The target was a PadR family transcriptional regulator from a member of the Mycoplasmatota; the chain used may be only one domain of it. Proteins of this family typically bind DNA through a winged-helix fold.

Target sequence: MNTQMKKGIVELCIMKLIQHKKSSTFEILSKMKNLEVSENTIYPILRRLYSDGFLKQEKANNEVGAPRKYYDLTDRGLEQLNLLMGEWEEFTHSVNQILKGENHE

The binder was a minibinder of 74 residues, which met the target mainly through two helices, called here the first and the second.

Starting binder sequence: GLSPDEREAKMSQVHDEAGVLQDEFDARAAKRKAAAKGKLGDEEFEEYKEQIEQELMAMLKPFFKAKKEEIDAQ

The two are predicted to dock like this:
């Protein structure tokens, strides 16, 4: 799978994980380890989602440790995620029609 | 060695440092892209942007490797 396809899939996965639960960099990397994509691929994408205004960082205080930084979606981020989800659903539907031979509805 | 919490705290500092490195790289990359825009055809410009992305990943790979080795040695 080429770099551009991996980038798009990684972006979608990162944003979906954060939509489900706001997450630290560490948690995102841990949850994505099963995709067999390296940290040096995931991290730049995550950082750019933040820098481009699709994510925001929040600090969580607790009584026993240093504050952790968590990512959450901005309104722009949620809008972008919905767009990417729609594109993914259309793409995978089209691919599945070809792979399964579902061309005679 | 380090406890799991101590390792996570050190990795958090590594990620903060990586963020600074990438922000600096992206600022320089923005200038490179601006200088190249209009001088390249659309396809060539997209290939140039992809090359810049690969340079970033190539810079970060040894950085993360070295930092993890330092942490694992503690």
């Amino acid at each position: 799978m080429n770099t551009q396809m991996k980038k798009g899939i990684v972006e979608l996965c990162i944003m979906k994980l954060i939509q489900h639960k706001k997450s630290s960099t560490f948690e995102i990397l841990s949850k994505m380890k099963n995709l067999e994509v390296s940290e040096n691929t995931i991290y730049p994408i995550l950082r750019r989602l933040y820098s481009d205004g699709f994510l925001k960082q929040e600090k969580a205080n607790n009584e026993v440790g240093a504050p952790r930084k968590y990512y959450d979606l901005t309104d722009r981020g949620l809008e972008q995620l919905n767009l990417l989800m729609g594109e993914w659903e259309e793409f995978t539907h089209s691919v599945n029609q070809i792979l399964k031979g579902e061309n005679h509805e | 060695g380090l406890s799991p919490d101590e390792r996570e705290a050190k990795m958090s500092q590594v990620h903060d440092e990586a963020g600074v490195l990438q922000d600096e790289f992206d600022a320089r990359a923005a200038k490179r892209k601006a200088a190249a825009k209009g001088k390249l055809g659309d396809e060539e410009f997209e290939e140039y942007k992809e090359q810049i992305e690969q340079e970033l990943m190539a810079m970060l790979k040894p950085f993360f490797k070295a930092k993890k080795e330092e942490i694992d040695a503690q």

Every structure and every binding effect described here was computed; none was measured.

The site on the target combined helical, strand and loop residues. Its helices offered T25, F26, L29, S30, E39, N40, Y43, P44 and R47, its strands K59, R68 and K69, and its loops N62, A66 and P67. It was therefore a mixed surface: two aromatic rings (F26 and Y43), a cluster of basic side chains, and an acid at E39. In the starting pose, the binder's first helix ran past F26, Y43 and the basic residues, while its second helix lay against N40, Y43 and P44. Each variant below was compared with the current lead, which at first was the starting design.

**F to Q at position 64**

F64 sat on the binder's second helix, where its ring packed against the target's E39, N40 and Y43. The swap put a polar amide in its place. Probably, F to Q at position 64 left the binder holding the target far less tightly, so the current lead was kept. In the predicted pose, Q64 made only slight contact with N40 and Y43 and none with E39. Nearby, H15 moved from T25 to F26 and Y43, A18 lost its packing on Y43, and E53 gained a salt bridge with K7. The likely reason is the loss of a large aromatic surface.

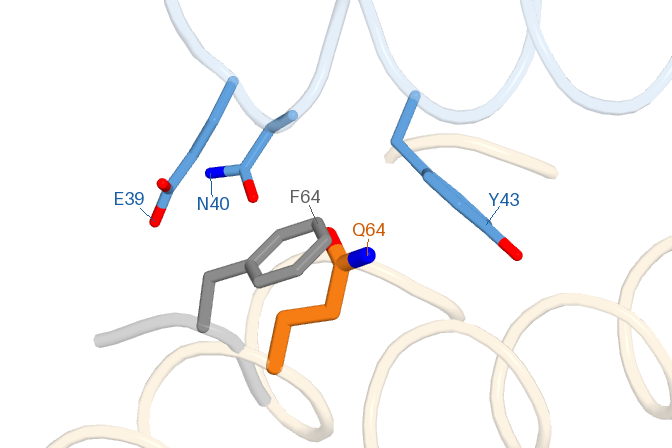
Close-up of F to Q at position 64, with the old side chain in gray, the new one in orange and the target's E39, N40 and Y43 in blue. The close-ups each come from a single predicted structure, whose polar contacts are dashed; some don't hold up in repeat predictions, and the text doesn't count them.

**A to K at position 18, with K to M at position 68**

This variant carried two swaps. On the first helix, the small A18 packed on the target's Y43; on the second, K68 formed a salt bridge with the target's E39. Mutant: A to K at 18 plus K to M at 68; predicted classification: strongly affinity-reducing. The current lead stayed in place. The variant's pose was too uncertain for new contacts to be read. M68 could not have kept the charge pairing with E39, which may have contributed, but the two swaps were not separated here.

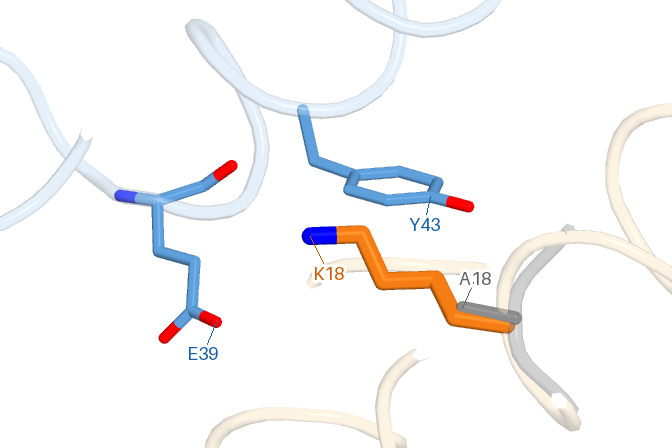
Close-up of A to K at position 18, the variant laid onto the earlier design's pose, near the target's E39 and Y43.

**E to T at position 50**

E50, on the second helix, packed on T3 near the start of the target chain. The swap replaced an acid with a smaller, uncharged side chain. Summary for E to T at position 50: a neutral change, as predicted, and the current lead was not replaced. T50 gave up T3 and formed a hydrogen bond to Q4 instead, while H15 gained packing on Y43. One modest contact appears to have been exchanged for another, with no charge pairing lost.

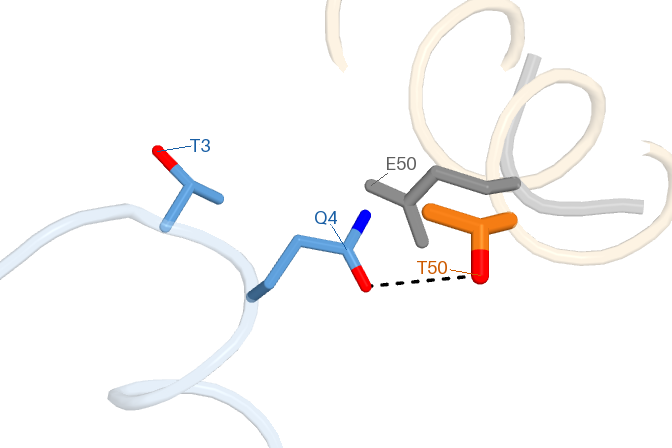
Close-up of E to T at position 50, with the target's T3 and Q4.

**E to P at position 53, with F to Y at position 64**

Both swaps fell on the second helix. E53 held a salt bridge with the target's R48, and F64 packed on E39, N40 and Y43. The second swap kept an aromatic ring and added a hydroxyl. On the model's evidence, the pair was a heavy loss for binding, and the current lead stood. No dependable pose came out, so the fate of either contact is unknown. Proline disfavors the interior of a helix and cannot carry E53's charge, which may explain much of the result, although the share due to Y64 remains open.

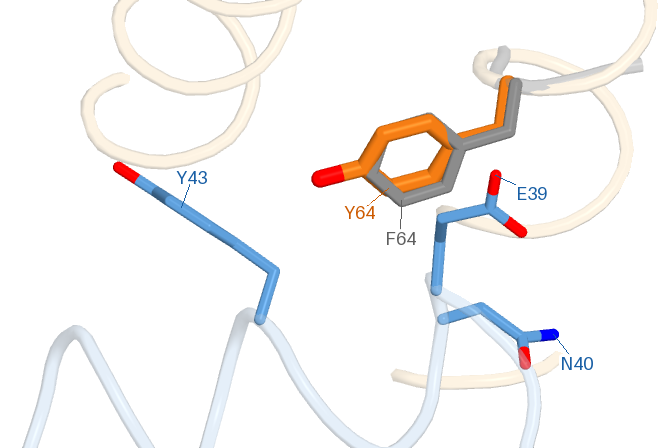
Close-up of F to Y at position 64, with the target's E39, N40 and Y43.

**L to Q at position 56**

L56, on the second helix, packed on the target's P44. The swap exchanged a greasy side chain for a polar one of similar length. Probably, L to Q at position 56 left the binder gripping the target more tightly, and the variant became the current lead. Q56 itself made only slight contact with R47, but the whole pose shifted. S12 now packed on F26 and hydrogen-bonded to R68, and H15 packed on F26. In exchange, E8 lost its salt bridge with R68, and H15 lost its contact with T25 and its hydrogen bond to E39. The new contact at position 56 does not by itself explain the gain.

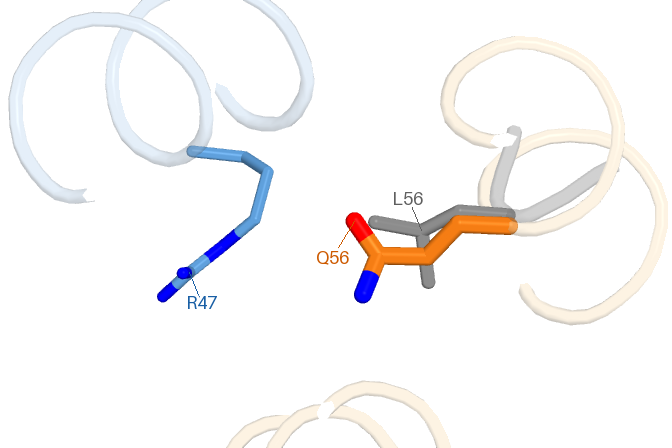
Close-up of L to Q at position 56, the old binder laid onto the new pose, with the target's R47.

**E to D at position 17, with M to Q at position 57**

In the shifted pose, E17 on the first helix only grazed the target's A66, while M57 on the second packed on N40 and P44. One swap shortened an acid; the other made a hydrophobic side chain polar. Mutant: E to D at 17 plus M to Q at 57; predicted classification: affinity-neutral. The current lead was retained. D17 still grazed A66, and Q57 kept P44 but not N40. D16 gained a hydrogen bond to N62, while G19 lost the one its backbone had made to K69. The small net change in contacts agrees with the level result, though opposing effects of the two swaps cannot be excluded.

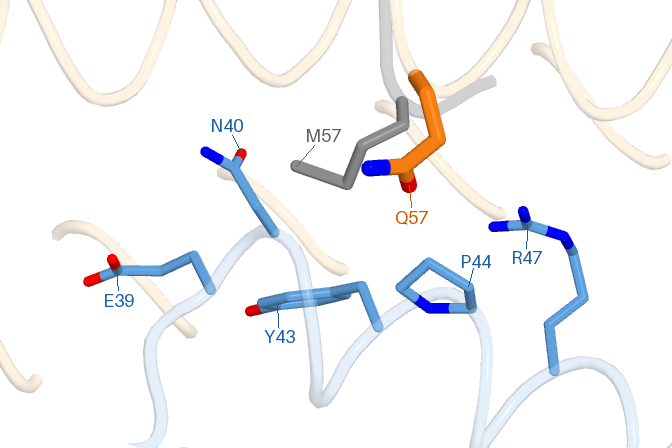
Close-up of M to Q at position 57, with the target's E39, N40, Y43, P44 and R47.

**H to N at position 15, with A to G at position 18**

Both residues lay on the first helix. H15 packed on the target's F26, E39 and Y43 and hydrogen-bonded to Y43; A18 packed on Y43. Both replacements were smaller. Summary for the pair: a severe setback, by prediction, and the current lead was unchanged. The model did not settle on a pose, so no new contacts can be given. Less side-chain surface facing F26 and Y43 is a plausible cause, but the swaps were made together and neither can be singled out.

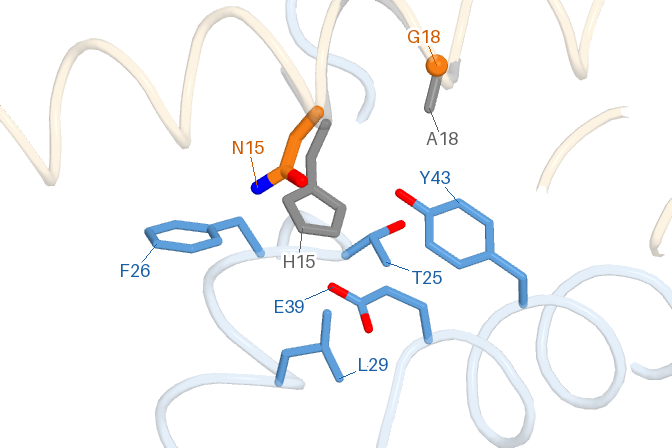
Close-up of H to N at position 15 and A to G at position 18, the variant laid onto the earlier design's pose, around the target's T25, F26, L29, E39 and Y43.

**E to R at position 53**

E53 on the second helix now had only light contact with the target's P44 and R48. This swap, made alone, reversed its charge. As the prediction has it, E to R at position 53 was a large loss for binding, and the current lead held. No pose was reliable enough to describe. A positive side chain placed close to R48, in a region that also contains R47, would probably have been repelled.

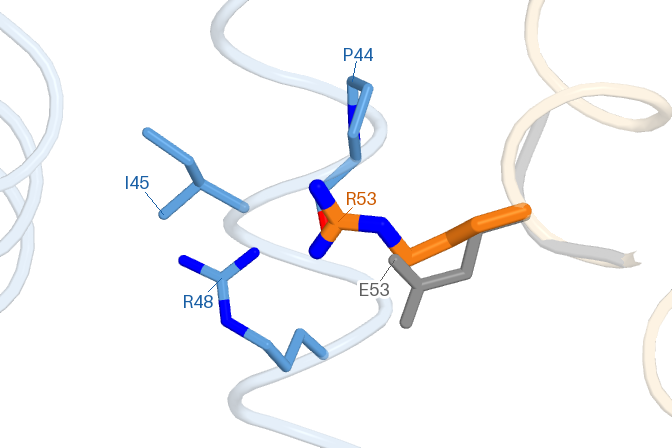
Close-up of E to R at position 53, the variant laid onto the earlier design's pose, near the target's P44, I45 and R48.

**E to Q at position 8**

E8, near the start of the first helix, packed on the target's F26. Since the pose shift it had no longer been paired with R68. The swap kept the side chain's length and removed its charge. Probably, E to Q at position 8 left the binder holding the target just as tightly, and the current lead was kept. Q8 packed on F26 as before. Elsewhere, D16 gained a hydrogen bond to N62 and G19 lost its backbone hydrogen bond to K69. With no salt bridge in use at position 8, there was probably little for the lost charge to cost.

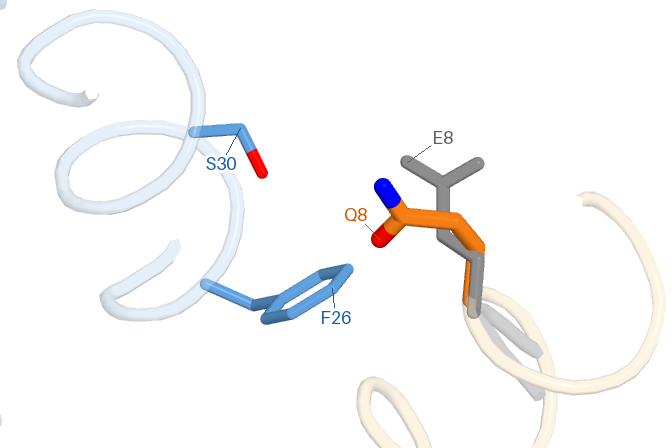
Close-up of E to Q at position 8, with the target's F26 and S30.

**V to Y at position 20, with L to Y at position 60**

V20, on the first helix, lightly touched the target's A66 and P67, and L60, on the second, packed on Y43. Both became tyrosine. Mutant: V to Y at 20 plus L to Y at 60; predicted classification: strongly affinity-reducing. The current lead remained. Even so, Y20 packed on A66 and P67 and hydrogen-bonded to the backbone of P67, Y60 still packed on Y43, and D16 gained a hydrogen bond to N62. These contacts look richer than before, so they do not explain the drop, nor do they show which tyrosine was responsible.

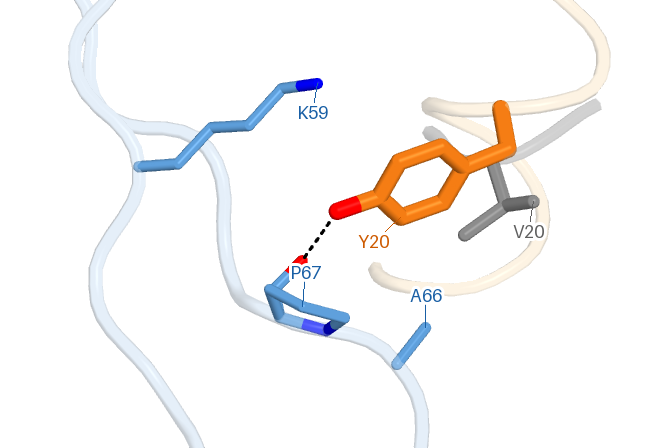
Close-up of V to Y at position 20, with the target's K59, A66 and P67.

**K to Y at position 68**

K68, toward the end of the second helix, formed a salt bridge with the target's E39. The swap gave up the positive charge for an aromatic ring with a hydroxyl. Summary for K to Y at position 68: predicted to be a neutral change, with the current lead left as it was. Y68 packed on E39 and hydrogen-bonded to it. That polar link, together with the packing, may have made up for the lost charge pairing.

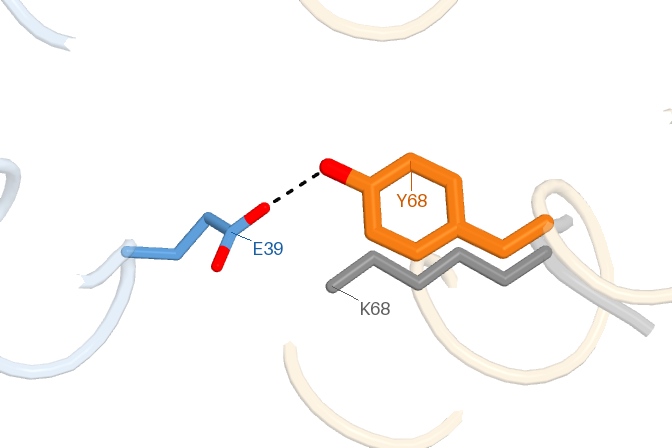
Close-up of K to Y at position 68, with the target's E39.

**G to Q at position 19**

G19, on the first helix, had no side chain to offer, but its backbone hydrogen-bonded to the target's K69. The swap added a long polar side chain. By the model's reckoning, G to Q at position 19 was a loss for binding, and the current lead was not displaced. Q19 hydrogen-bonded to T25 and K69 and packed on K69, and D16 gained a hydrogen bond to N62. The contacts listed increased while the predicted binding weakened, so they leave the result unexplained.

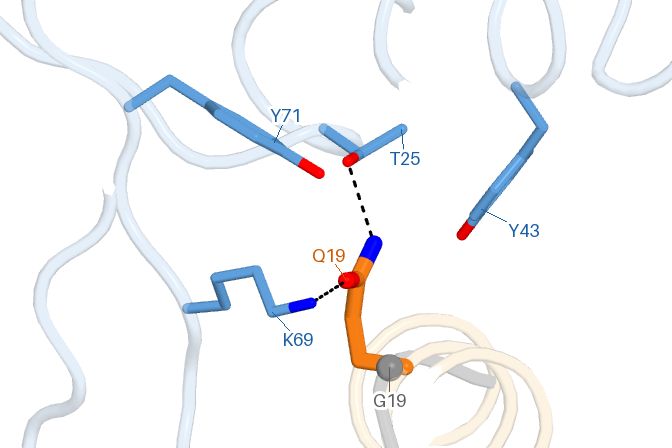
Close-up of G to Q at position 19, with the target's T25, Y43, K69 and Y71.

**D to H at position 16**

D16, on the first helix, packed on the target's A66, P67 and R68 and formed a salt bridge with R68. The swap replaced the acid with an imidazole ring. Probably, D to H at position 16 left the binder holding the target less tightly, and the current lead continued. H16 packed on A66 and R68 and hydrogen-bonded to the backbone of A66, but the salt bridge was gone. So were S12's hydrogen bond to R68 and G19's backbone hydrogen bond to K69. The loss of a negative charge facing a basic residue is the likeliest reason.

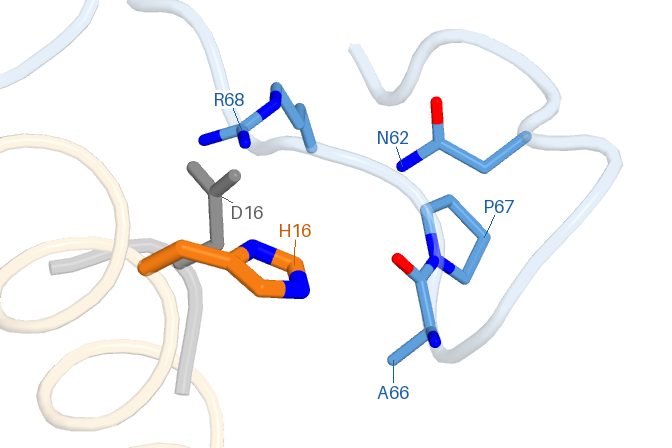
Close-up of D to H at position 16, with the target's N62, A66, P67 and R68.

**D to Y at position 23**

D23, on the first helix, formed salt bridges with the target's K59 and K69. The swap replaced a short acid with a large, neutral aromatic. Mutant: D to Y at position 23; predicted classification: affinity-reducing, by a wide margin. The current lead was untouched. The pose could not be trusted, so Y23's surroundings are unknown. Tyrosine could not have supplied the negative charge that had paired with two lysines, which probably mattered.

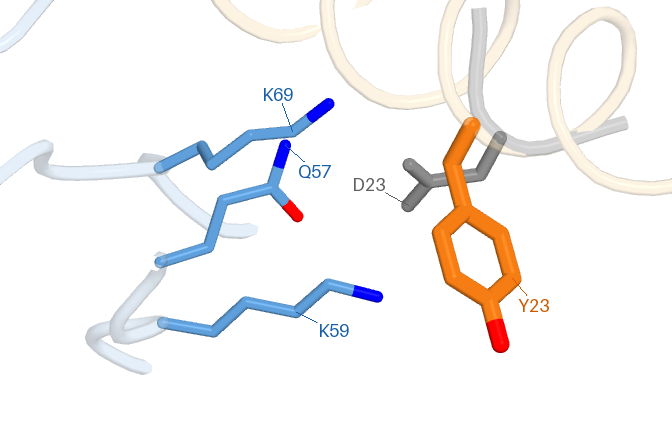
Close-up of D to Y at position 23, the variant laid onto the earlier design's pose, near the target's Q57, K59 and K69.

**K to L at position 68**

This variant returned to K68 and its salt bridge with the target's E39, this time with a purely hydrophobic replacement. Summary for K to L at position 68: a major setback in the prediction, and the current lead stayed. No clear pose emerged. Leucine can neither pair with E39's charge nor hydrogen-bond to it through its side chain, whereas tyrosine at the same position had kept a polar link. That difference probably accounts for the contrast.

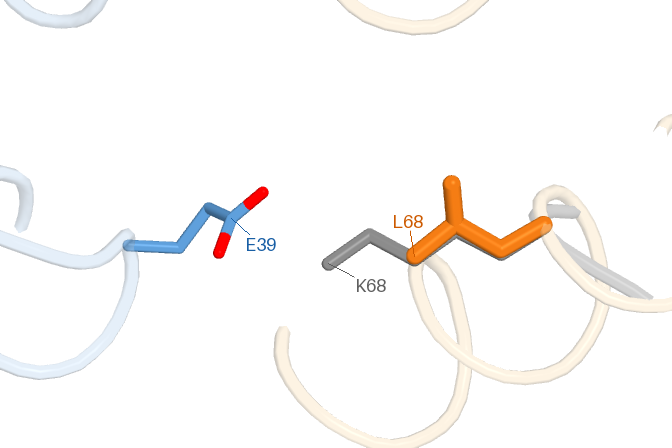
Close-up of K to L at position 68, the variant laid onto the earlier design's pose, near the target's E39.

**H to R at position 15, with E to T at position 53**

H15 packed on the target's F26, E39 and Y43 and hydrogen-bonded to Y43, while E53 lightly touched P44 and R48. The swaps made the first residue larger and more basic and removed the second's charge. To judge by the prediction, the pair was a large loss for binding, and the current lead was carried on. The pose was again too uncertain to interpret. Losing an acid near R48 may have hurt, but the effect of R15 cannot be separated from it.

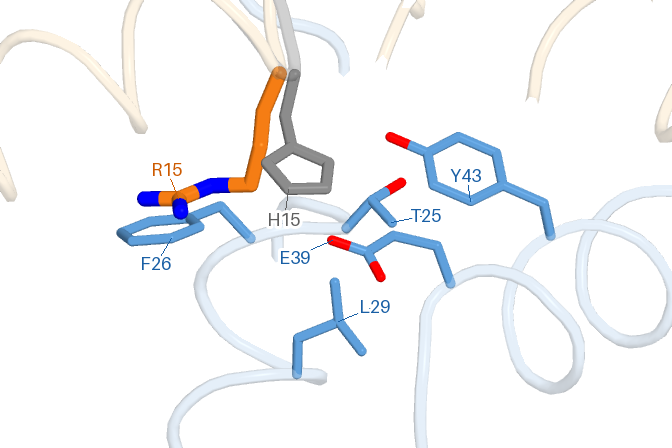
Close-up of H to R at position 15, the variant laid onto the earlier design's pose, around the target's T25, F26, L29, E39 and Y43.

**Q to E at position 22**

Q22, on the first helix, packed on the target's Y43. The swap barely altered its size but gave it a negative charge. Probably, Q to E at position 22 left the binder holding the target more tightly, and the variant became the current lead. E22 formed salt bridges with R47 and K69, packed on R47 and hydrogen-bonded to Y43. M57 gained packing on Y43 and R47, and D16 a hydrogen bond to N62, while H15 lost its contacts with E39 and Y43. An acid between two basic residues is the likely source of the gain.

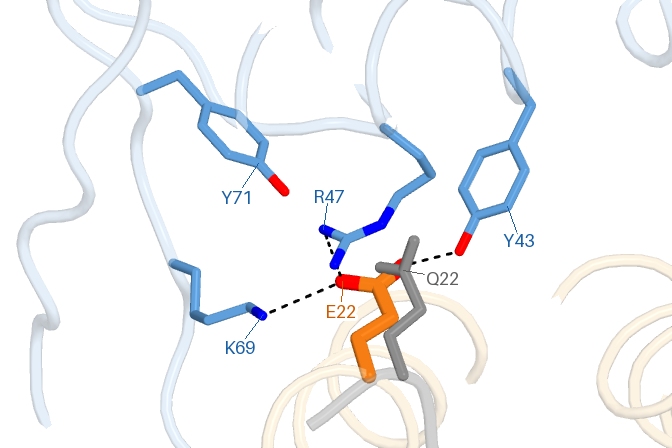
Close-up of Q to E at position 22, with the target's Y43, R47, K69 and Y71.

**E to A at position 8, with D to P at position 23**

E8 packed on the target's F26, and D23 formed salt bridges with K59 and K69. The swaps trimmed the first side chain and put a proline in place of the second. Mutant: E to A at 8 plus D to P at 23; predicted classification: strongly affinity-reducing. The current lead was kept. A8 packed on L29 instead of F26, and P23 only brushed K59. M57 lost R47 and F64 lost Y43, while K49 gained a salt bridge with D52. The missing acid at position 23 probably contributed, though the swap at position 8 was not tested separately from it.

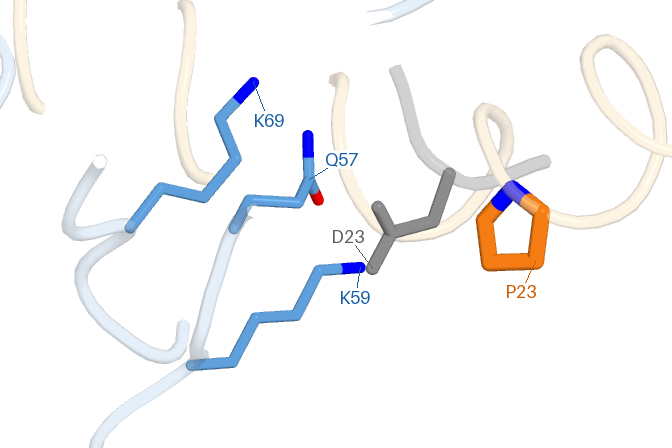
Close-up of D to P at position 23, with the target's Q57, K59 and K69.

**R to K at position 28, with Q to L at position 56**

R28, on the first helix, had no steady contact with the target, and Q56, on the second, only lightly touched R47. One swap exchanged one basic residue for another; the other restored the leucine of the starting design. Summary for the pair: an improvement, as predicted, and the variant became the current lead. K28 still had no steady contact, whereas L56 packed on R47. H15 regained its packing on E39 and Y43 and its hydrogen bond to Y43. E22 lost its hydrogen bond to Y43 and its packing on R47, and G19 its backbone hydrogen bond to K69. Leucine's added hydrophobic contact may have helped, but a contribution from K28 cannot be excluded.

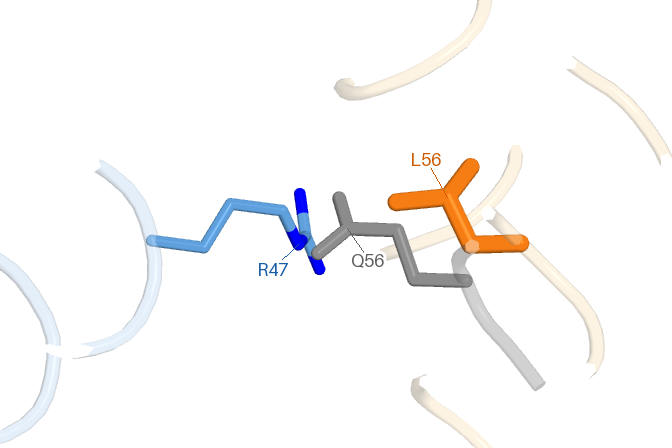
Close-up of Q to L at position 56, with the target's R47.

**The best design**

The last variant was the best overall, and its predicted binding was far better than the starting design's. Because position 56 had returned to leucine, it differed from the start only by E at 22 and K at 28.

Final binder sequence: GLSPDEREAKMSQVHDEAGVLEDEFDAKAAKRKAAAKGKLGDEEFEEYKEQIEQELMAMLKPFFKAKKEEIDAQ

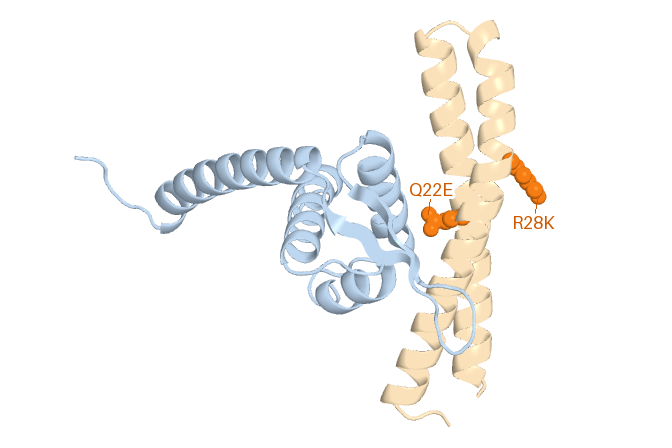
The whole final complex, with the target in pale blue, the binder in pale orange and the side chains that differ from the start shown as orange spheres.

**What this target wants from a binder**

The predictions favor acids on the first helix, facing the target's basic residues. In the final pose, D16 paired with R68, E22 with R47 and K69, D23 with K59 and K69, and D26 with R47. Replacing D16 or D23 lowered predicted binding, though one of the two variants at position 23 carried a second swap; adding an acid at position 22 raised it. On the second helix, E53 faced R47, and a basic residue there was strongly disfavored. Proline and threonine at that position were tried only alongside other swaps.

Around F26 and Y43, the predictions favor a close fit. F64 was best left aromatic: glutamine cost much, while tyrosine was tested only beside a proline. H15 and A18 also looked worth keeping, although every variant that changed them changed two residues. Extra bulk was no safe gain, since Q at position 19 lowered predicted binding, and so did the paired tyrosines at positions 20 and 60, despite added contacts.

Opposite E39, position 68 called for a side chain able to make a polar link: lysine and tyrosine served about equally, and leucine did not. Positions 8 and 50 were more forgiving of losing their acid, as single swaps there were neutral. Position 56 depended on its surroundings, since glutamine helped in the starting design and leucine, arriving with K28, accompanied a later gain. The predictions thus favor matching charge first, keeping the aromatic contacts, and testing again any position whose neighbors have changed.